# Shaping a nanobody against a DUF4136 domain

The target is a DUF4136 domain-containing protein from Colwelliaceae, and the sequence shown may be just one domain of it.

Target: MLENSMRSVIYLLLALSMSACVQVNTEIEKAESQLAISSVHDRELLLDQHSTFAFTPLQQNENGAVFPMVTAEIEMFLKRKGFQRVTAEQQPTFYIGYILEREGEPSDEQLSETFGLNPGLPDLPELEKGTMLVFVLDGESKQFVWRAAAQGFVLDDLDAEQKKLRLQQVVHSTLNQFNNK

The site spans strands (I99 to E101, L133, F135, L137, R147), a helical stretch (Q110, E113 to F115) and loops (D42, R43, P106, S141 to F144). The binder is a nanobody of 125 residues.

Starting binder: DVQLVESGGGLVQPGGSLRLSCAASGRFFSLASYGWFRQAPGKAREFVVAIAHNDETVDAVSLEGRFTISRDNAKNTVYLQINSLRPEDTAVYYCASGGLGGLDDSEDPSAYKYWGQGTLVTVSS

This is the structural model for those sequences.
């Protein structure tokens, strides 16, 4: 009887400890997977199933590299919406462009003051922020139609499949706000 | 954050021309708007001209088109071309960086978050 009571107390303490560890890991995983998005519609653009798009000049790093996975995901998303990719010489209905940055750039201040965007990802110790800026421009005037910032934490330990799935989530969650009609 | 550094100021004769440069830091140069302002001694800052990301411009009507703004995205540089210089153009010229909201409020200095230190233009008689 005493031995069973001590076993029950020990199992209860182990269960509480395991529950606390699981809750902490879940909160860390939830925090690391957070995606905060802010978007603004600057003006209306009438779009239909005949509308076309082209990419603006893509982000380049110091080596002139392009992020073809991001371009491919955006293109796939827009094609699912019925839009057709064309060249700039074919006078697209709209342009889309994006910029990827890390190291906390642009700063929250610059996002707010320059871009009018406030995604609101909290600062967490030891976690680096990454940002995807996405822009849609009118094909004729080149004025902003829509813009967005998606902030997430940089996760350097993901394998290639995990990176692709995270990228798909970021692109889809962000672009779902563009033409949600 | 954005840093702006003006250059190209100096002493010029009336009727001359001058080109000012504004070097901007940061990776988002091509997305922002920029303006030129000037301040004569003892006066408030005065709007001169602004440019948006799509190269649309607006200028102060009172300056009669003598001031032209341009940008070079490859060099992260904004330019101010000043033609037919007059003694009343003597001022410190400031470059400023604004947001993406178009040019509607471009004449208001409060629309600009980042400012350079200025470059002096003196037009002698």
């Amino acid at each position: 009887m005493l031995e069973n009571s001590m076993r029950s107390v020990i199992y209860l303490l182990l269960a509480l400890s395991m529950s606390a560890c699981v809750q902490v890991n879940t909160e860390i995983e939830k925090a690391e997977s957070q995606l905060a998005i802010s978007s603004v519609h600057d003006r209306e653009l009438l779009l239909d199933q005949h509308s076309t798009f082209a990419f603006t000049p893509l982000q380049q790093n110091e080596n002139g590299a392009v992020f073809p996975m991001v371009t491919a995901e955006i293109e796939m998303f827009l094609k699912r919406k019925g839009f057709q990719r064309v060249t700039a010489e074919q006078q697209p209905t709209f342009y889309i462009g994006y910029i990827l940055e890390r190291e906390g750039e642009p700063s929250d201040e610059q996002l707010s003051e320059t871009f009018g965007l406030n995604p609101g990802l909290p600062d967490l110790p030891e976690l680096e922020k990454g940002t995807m800026l996405v822009f849609v421009l009118d094909g004729e005037s080149k004025q902003f139609v829509w813009r967005a910032a998606a902030q997430g934490f940089v996760l350097d330990d993901l394998d290639a499949e995990q990176k692709k799935l995270r990228l798909q989530q970021v692109v889809h969650s962000t672009l779902n706000q563009f033409n949600n009609k | 954050d954005v840093q702006l550094v003006e250059s190209g100021g100096g002493l010029v004769q009336p009727g001359g021309s001058l080109r000012l440069s504004c070097a901007a830091s940061g990776r988002f140069f091509s997305l922002a708007s920029y303006g030129w302002f000037r301040q004569a001694p003892g006066k408030a800052r005065e709007f001169v001209v602004a440019i948006a990301h799509n190269d649309e411009t607006v200028d102060a009507v009172s300056l009669e088109g003598r001031f032209t703004i341009s940008r070079d995205n490859a060099k992260n540089t904004v330019y101010l071309q000043i033609n037919s210089l007059r003694p009343e153009d003597t001022a410190v010229y400031y470059c400023a960086s604004g947001g993406l909201g178009g040019l509607d409020d471009s004449e208001d200095p409060s629309a600009y978050k980042y400012w350079g230190q200025g470059t002096l233009v003196t037009v002698s008689s």

Every structure and binding outcome here is computed from modelled complexes, and none is measured. Numbering runs sequentially along each chain and follows no antibody scheme. Substitutions are always in the binder, and each step is compared with the parent, the best design up to that point.

## CDR1 and the target's strands

Q: Hypothetically, would R27Q/L31I/N54S make this binder worse at binding the target or better?

A: Much worse, the prediction says. In the parent's CDR1, R27 forms a salt bridge with target E101, and L31 packs against target I99, F115 and F135. In CDR2, N54 hydrogen-bonds to the backbone of target S141. The variant has no reliable modelled pose, so its contacts are unknown. Losing a charge, reshaping a hydrophobic side chain and shortening a polar one could each contribute.

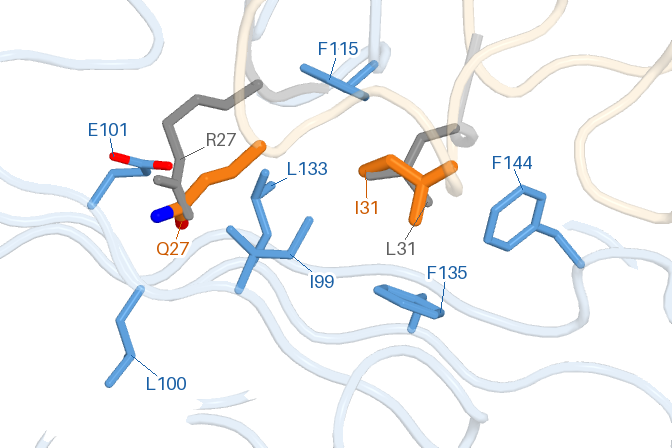
Binder substitutions L31I and R27Q are shown near target I99, E101, F115 and F135, with old side chains in gray, new ones in orange and target residues in blue. The close-ups each come from a single predicted structure, whose polar contacts are dashed; the discussion ignores those that don't recur across predictions.

Q: Should the L31V/N54S/Y114E variant bind the target worse than the parent?

A: Yes, it is predicted to be far worse, and it finds no convincing placement. Valine offers less reach toward the target's phenylalanines, and serine may fall short of the target S141 backbone. Binder Y114, in CDR3, only grazes target E109, Q110 and T114, but a glutamate there could be repelled by that E109. The effects cannot be separated.

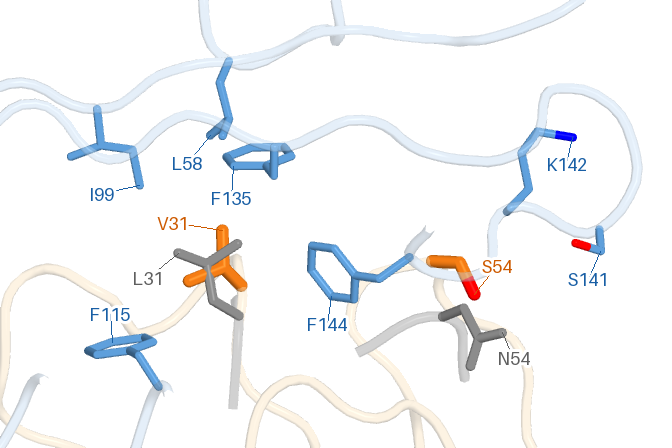
Binder L31V and N54S are shown with target I99, F115, F135, S141 and K142.

Q: Is R27H/L31I/G98S positive, negative or null for affinity?

A: Strongly negative, by prediction, again without a trustworthy pose. Histidine is shorter than arginine and mostly uncharged, a poor stand-in opposite target E101. Isoleucine branches closer to the backbone than leucine, and serine adds a side chain where binder G98 just brushes target T114. All the steps so far change binder L31, which makes it a suspect, though never in isolation.

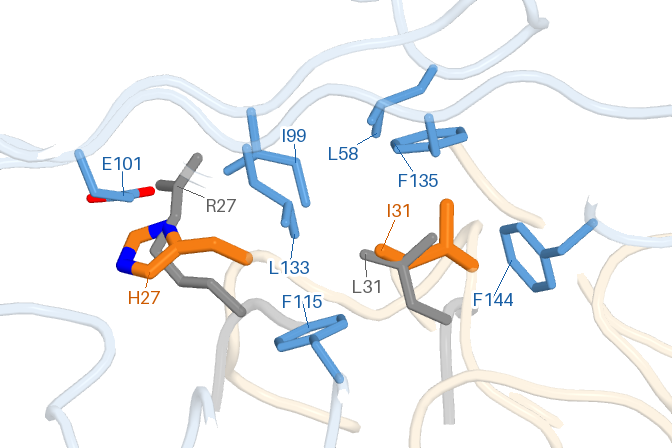
Binder L31I and R27H are shown with target I99, E101, F115 and F135.

Q: A quick check on F28Y: gain, loss or wash?

A: A predicted gain. Binder F28, in CDR1, lies against target I99, E101, P106, Q110, F115 and L133. Tyrosine keeps all of that packing and adds a hydrogen bond to target E101. The likely lesson is that a greasy patch with an acid at its rim suits an aromatic ring with a polar tip. F28Y is carried forward.

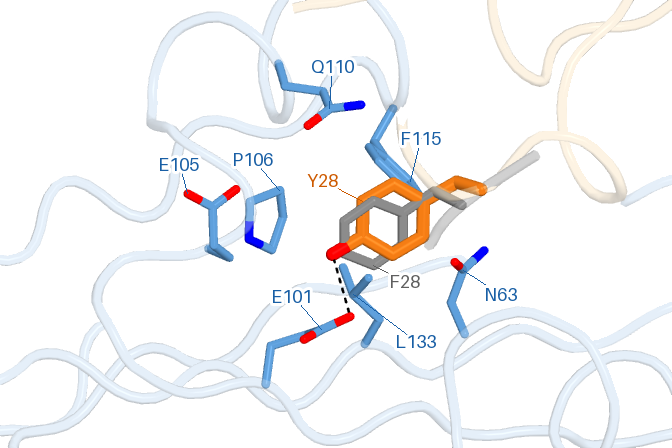
Binder F28Y is shown with target E101, P106, Q110, F115 and L133.

Q: If the Y28G variant were made, would it lose grip on the target?

A: Yes, its computed grip loosens sharply. The ring's packing and its hydrogen bond to target E101 vanish, leaving glycine in faint contact with target I99. Binder L31 also loses the contact it has with target L58 in this parent. Since this is a lone substitution, it is good evidence that the side chain at 28 anchors the modelled interface.

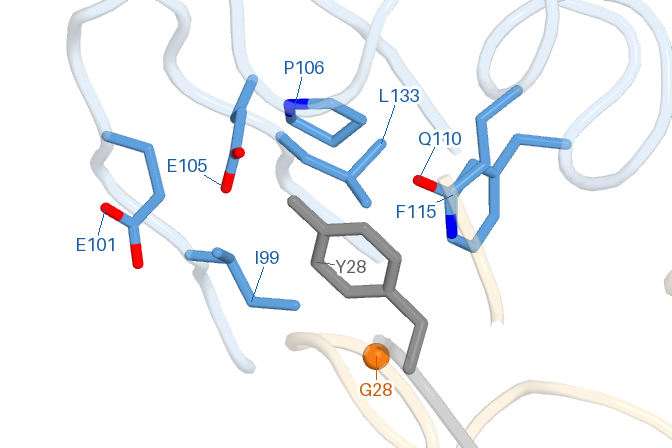
Binder Y28G is shown with target I99, E101, P106, Q110, F115 and L133.

Q: Would S30K/L31E/G101R make binding worse or better?

A: Far worse in the prediction, with no dependable complex to inspect. The parent's L31 sits among target L58, F115 and F135, where a glutamate would be costly to bury. Binder G101 lightly touches target R147, so arginine there could bring like charges together. Binder S30 only skims target L58 and E62, and the lysine's share in the result is unknown.

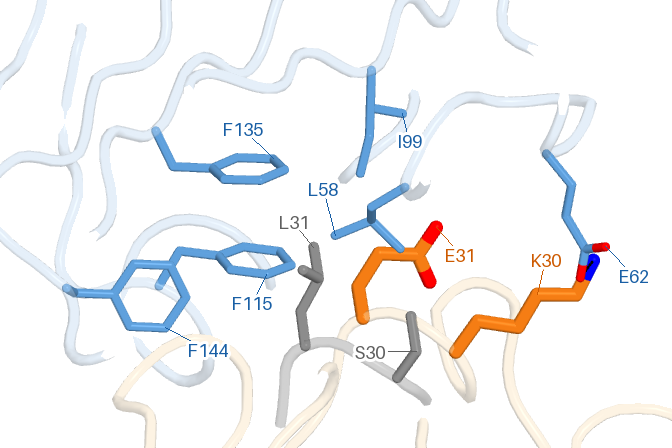
Binder L31E and S30K are shown with target L58, E62, F115 and F135.

## The edge of CDR1 and the target's helix

Q: Should S30I bind worse than the parent?

A: Yes, it is expected to be worse. Isoleucine turns serine's glancing contact with target L58 into real packing, but CDR3 loses contacts. The backbone hydrogen bond between binder L100 and target T114 disappears, as does the salt bridge from binder K113 to target E109. Added bulk in CDR1 may shift how the whole binder sits.

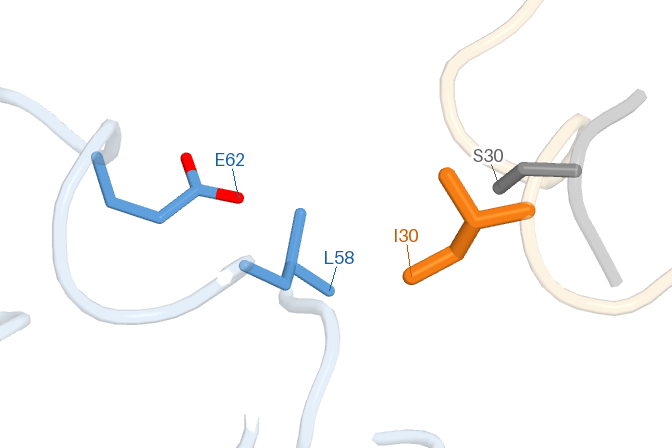
Binder S30I is shown with target L58 and E62.

Q: How does Y28F/S30F/K113A rate for affinity: positive, negative or null?

A: Negative, most likely, going by the model. Binder F28 keeps the ring's packing but gives up the hydrogen bond to target E101. Binder A113 still touches target E113 but cannot form the salt bridge with target E109. The new F30 packs against target L58 and I99, while binder L31 loses L58. The extra packing apparently fails to cover the losses.

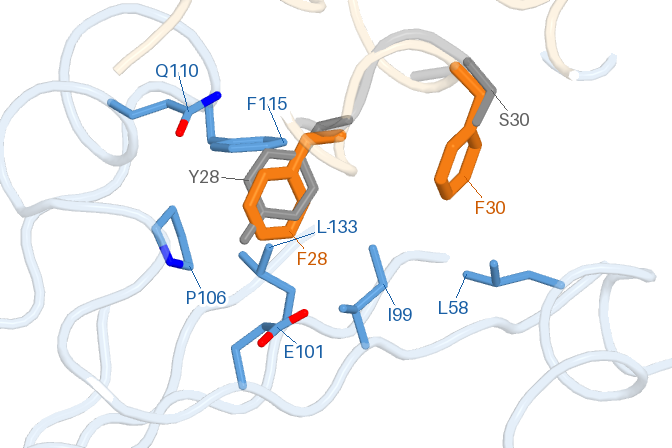
Binder Y28F and S30F are shown with target L58, I99, E101 and F115.

Q: And S30F alone: gain, loss or wash?

A: A predicted loss. The ring reaches target L58, I99 and F135, and binder K113 gains a salt bridge with target E113, while binder L31 loses target L58. That trade does not obviously explain the result. Still, isoleucine and phenylalanine each add packing at 30 and each fare worse than serine, which suggests that hydrophobic bulk here disturbs the fit.

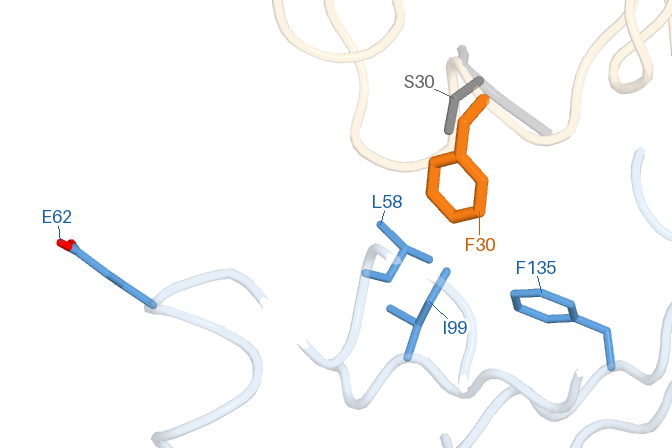
Binder S30F is shown with target L58, E62, I99 and F135.

## The CDR loops around target F115 and F144

Q: Would a Y28R/L100G/Y114F variant lose its grip?

A: Yes, it is predicted to lose a great deal, and no pose is credible. Arginine replaces the ring at 28 with a flexible, charged chain. Glycine removes the side chain of binder L100, which in the parent packs against target T114, F115, F144 and R147. Binder Y114 has only a marginal contact with target T114, so the other two substitutions are the likelier causes.

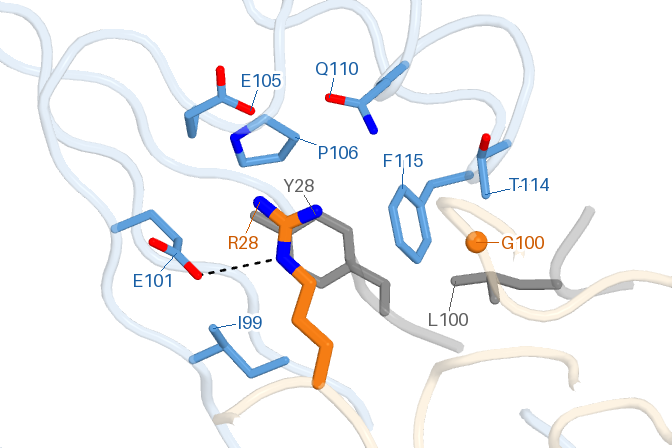
Binder Y28R and L100G are shown with target I99, E101, T114 and F115.

Q: Would G102N/P109E/K113H leave the binder worse or better?

A: Better, as modelled. Binder G102 has no lasting contact, whereas asparagine packs against target R43, Q143 and F144 and hydrogen-bonds to the F144 backbone. Histidine at 113 trades the salt bridge with target E109 for a hydrogen bond to the backbone of target E113. Binder position 109 makes no steady contact before or after.

Nearby, the backbone of binder L100 gains a hydrogen bond to target R147, and binder D104 pairs with target R43. The asparagine is a plausible driver, but it is not tested alone. All three substitutions pass into the parent.

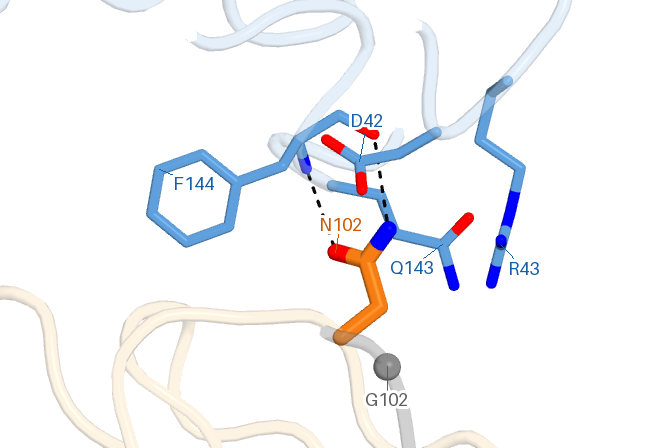
Binder G102N is shown with target D42, R43, Q143 and F144.

Q: With this new CDR3, should Y28G bind worse than the parent?

A: Yes, far worse by prediction. Packing against target I99, P106, Q110 and L133 is lost, along with the bond to E101. The glycine backbone finds target E62, binder R27's backbone finds target Q110, and binder L31 picks up target F115. Meanwhile binder L100 loses its bond to target R147, and N102 slips off target R43 and Q143. The binder seems to resettle without making up for the ring.

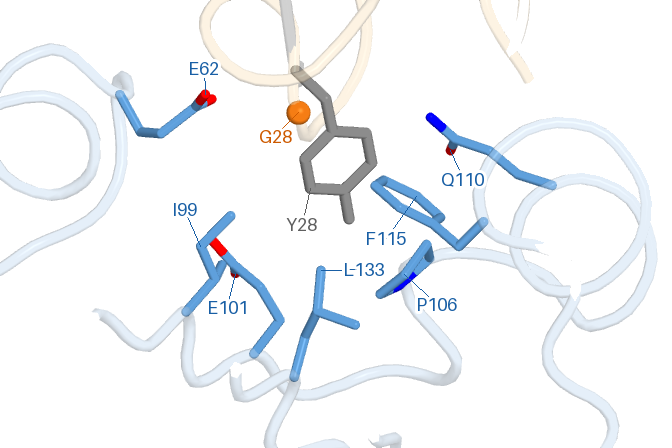
Binder Y28G is shown with target E62, I99, E101, P106, Q110 and L133.

Q: Is L100I/N102G/D104Y positive, negative or null?

A: Negative for predicted affinity. Isoleucine keeps the backbone bond to target T114 and packs against target F115, F144 and R147, but the hydrogen bond to R147 goes. Glycine gives up all of the asparagine's contacts, and tyrosine drops the salt bridge with target R43 without finding a new partner. Binder D1 also comes near the like-charged target E109. The lost polar contacts probably matter, though no single substitution can be blamed.

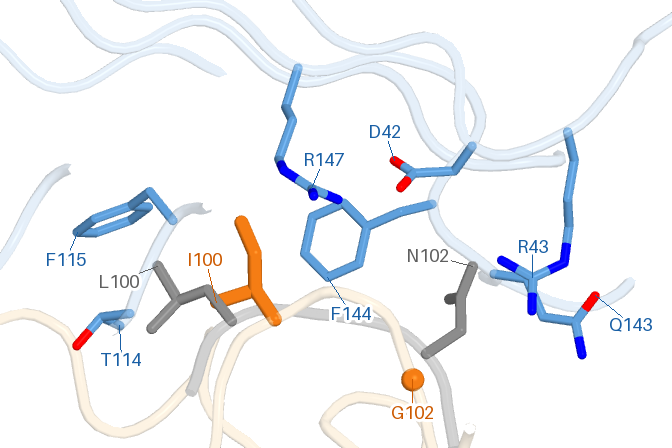
Binder L100I and N102G are shown with target R43, T114, F115, Q143, F144 and R147.

Q: What about Y34Q/V58Y/S106P: gain, loss or wash?

A: A computed gain. These positions, in CDR1, CDR2 and CDR3 respectively, have no steady contact with the target before or after. Elsewhere, binder Y114 now hydrogen-bonds to target Q110 and packs against target T114. Binder E56 loses its bond to target Q143, L100 its backbone bond to target T114, and N102 its packing on target R43.

The contacts do not clearly explain the gain. An indirect effect on loop shape is possible, for example proline stiffening CDR3. All three substitutions are kept.

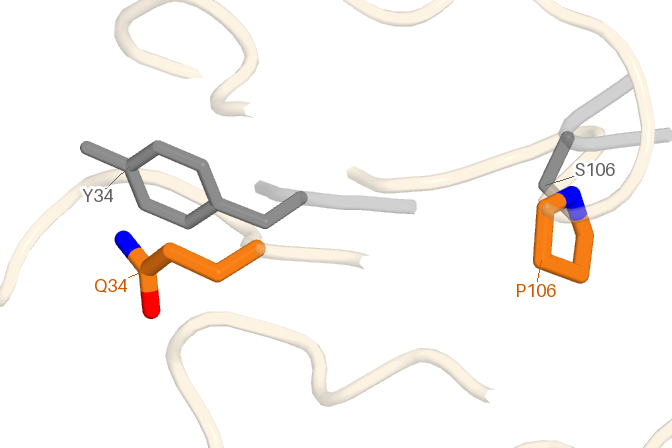
Binder Y34Q and S106P are shown, with no target residue close enough to be drawn.

Q: If L31Q/L100F/N102G were made, would the grip loosen?

A: Yes, severely, according to the prediction, which yields no reliable pose. In this parent, binder L31, L100 and N102 all meet target F144. Glutamine puts a polar group where leucine lies against target F135 and F144. Phenylalanine may be too large between target F115, F144 and R147, and glycine removes the asparagine that reaches the F144 backbone. Their separate costs are unknown.

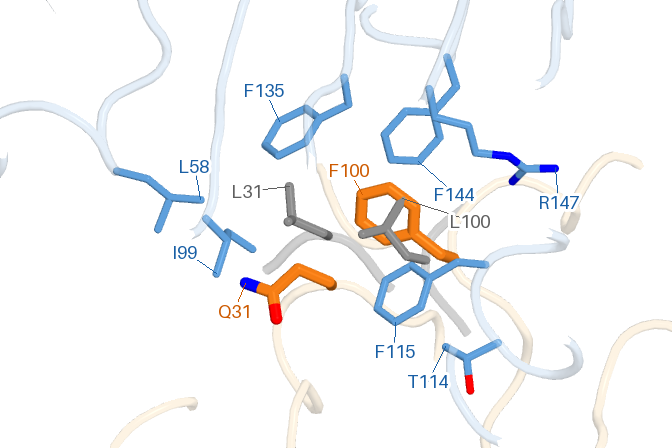
Binder L100F and L31Q are shown with target F115, F135, F144 and R147.

## The interface as a whole

The best design carries F28Y/Y34Q/V58Y/G102N/S106P/P109E/K113H. It is predicted to bind far better than the start, with a confidently modelled interface.

Final binder: DVQLVESGGGLVQPGGSLRLSCAASGRYFSLASQGWFRQAPGKAREFVVAIAHNDETYDAVSLEGRFTISRDNAKNTVYLQINSLRPEDTAVYYCASGGLGNLDDPEDESAYHYWGQGTLVTVSS

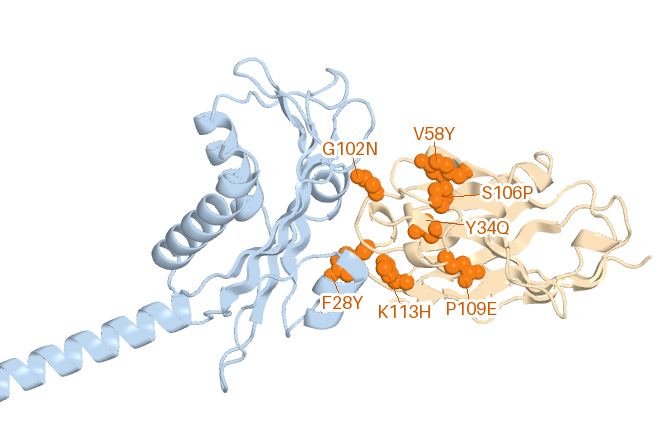
The whole final complex is shown with the target in pale blue, the binder in pale orange and the side chains that differ from the start as orange spheres.

The predictions favor, most clearly, an aromatic ring at binder position 28, preferably tyrosine, which covers target I99, F115 and L133 and hydrogen-bonds to E101. They also favor keeping leucines at binder 31 and 100 against target F135, F115 and F144, although these positions are only ever changed alongside others.

Around this hydrophobic core, the favored design places polar partners. Binder R27 pairs with target E101, and binder D104 with target R43. Binder H53, N54 and N102 hydrogen-bond to the backbone of the target loop from S141 to F144, while binder H113 and Y114 rest on the helix at target T114. The evidence for these comes from modelled contacts and combined substitutions.

The predictions argue against removing the ring at 28 and against replacing the small serine at 30 with a bulky hydrophobe, even when it adds packing. More tentatively, they discourage putting charged or polar groups at 31, reshaping the leucines, or stripping the polar side chains from 102 and 104.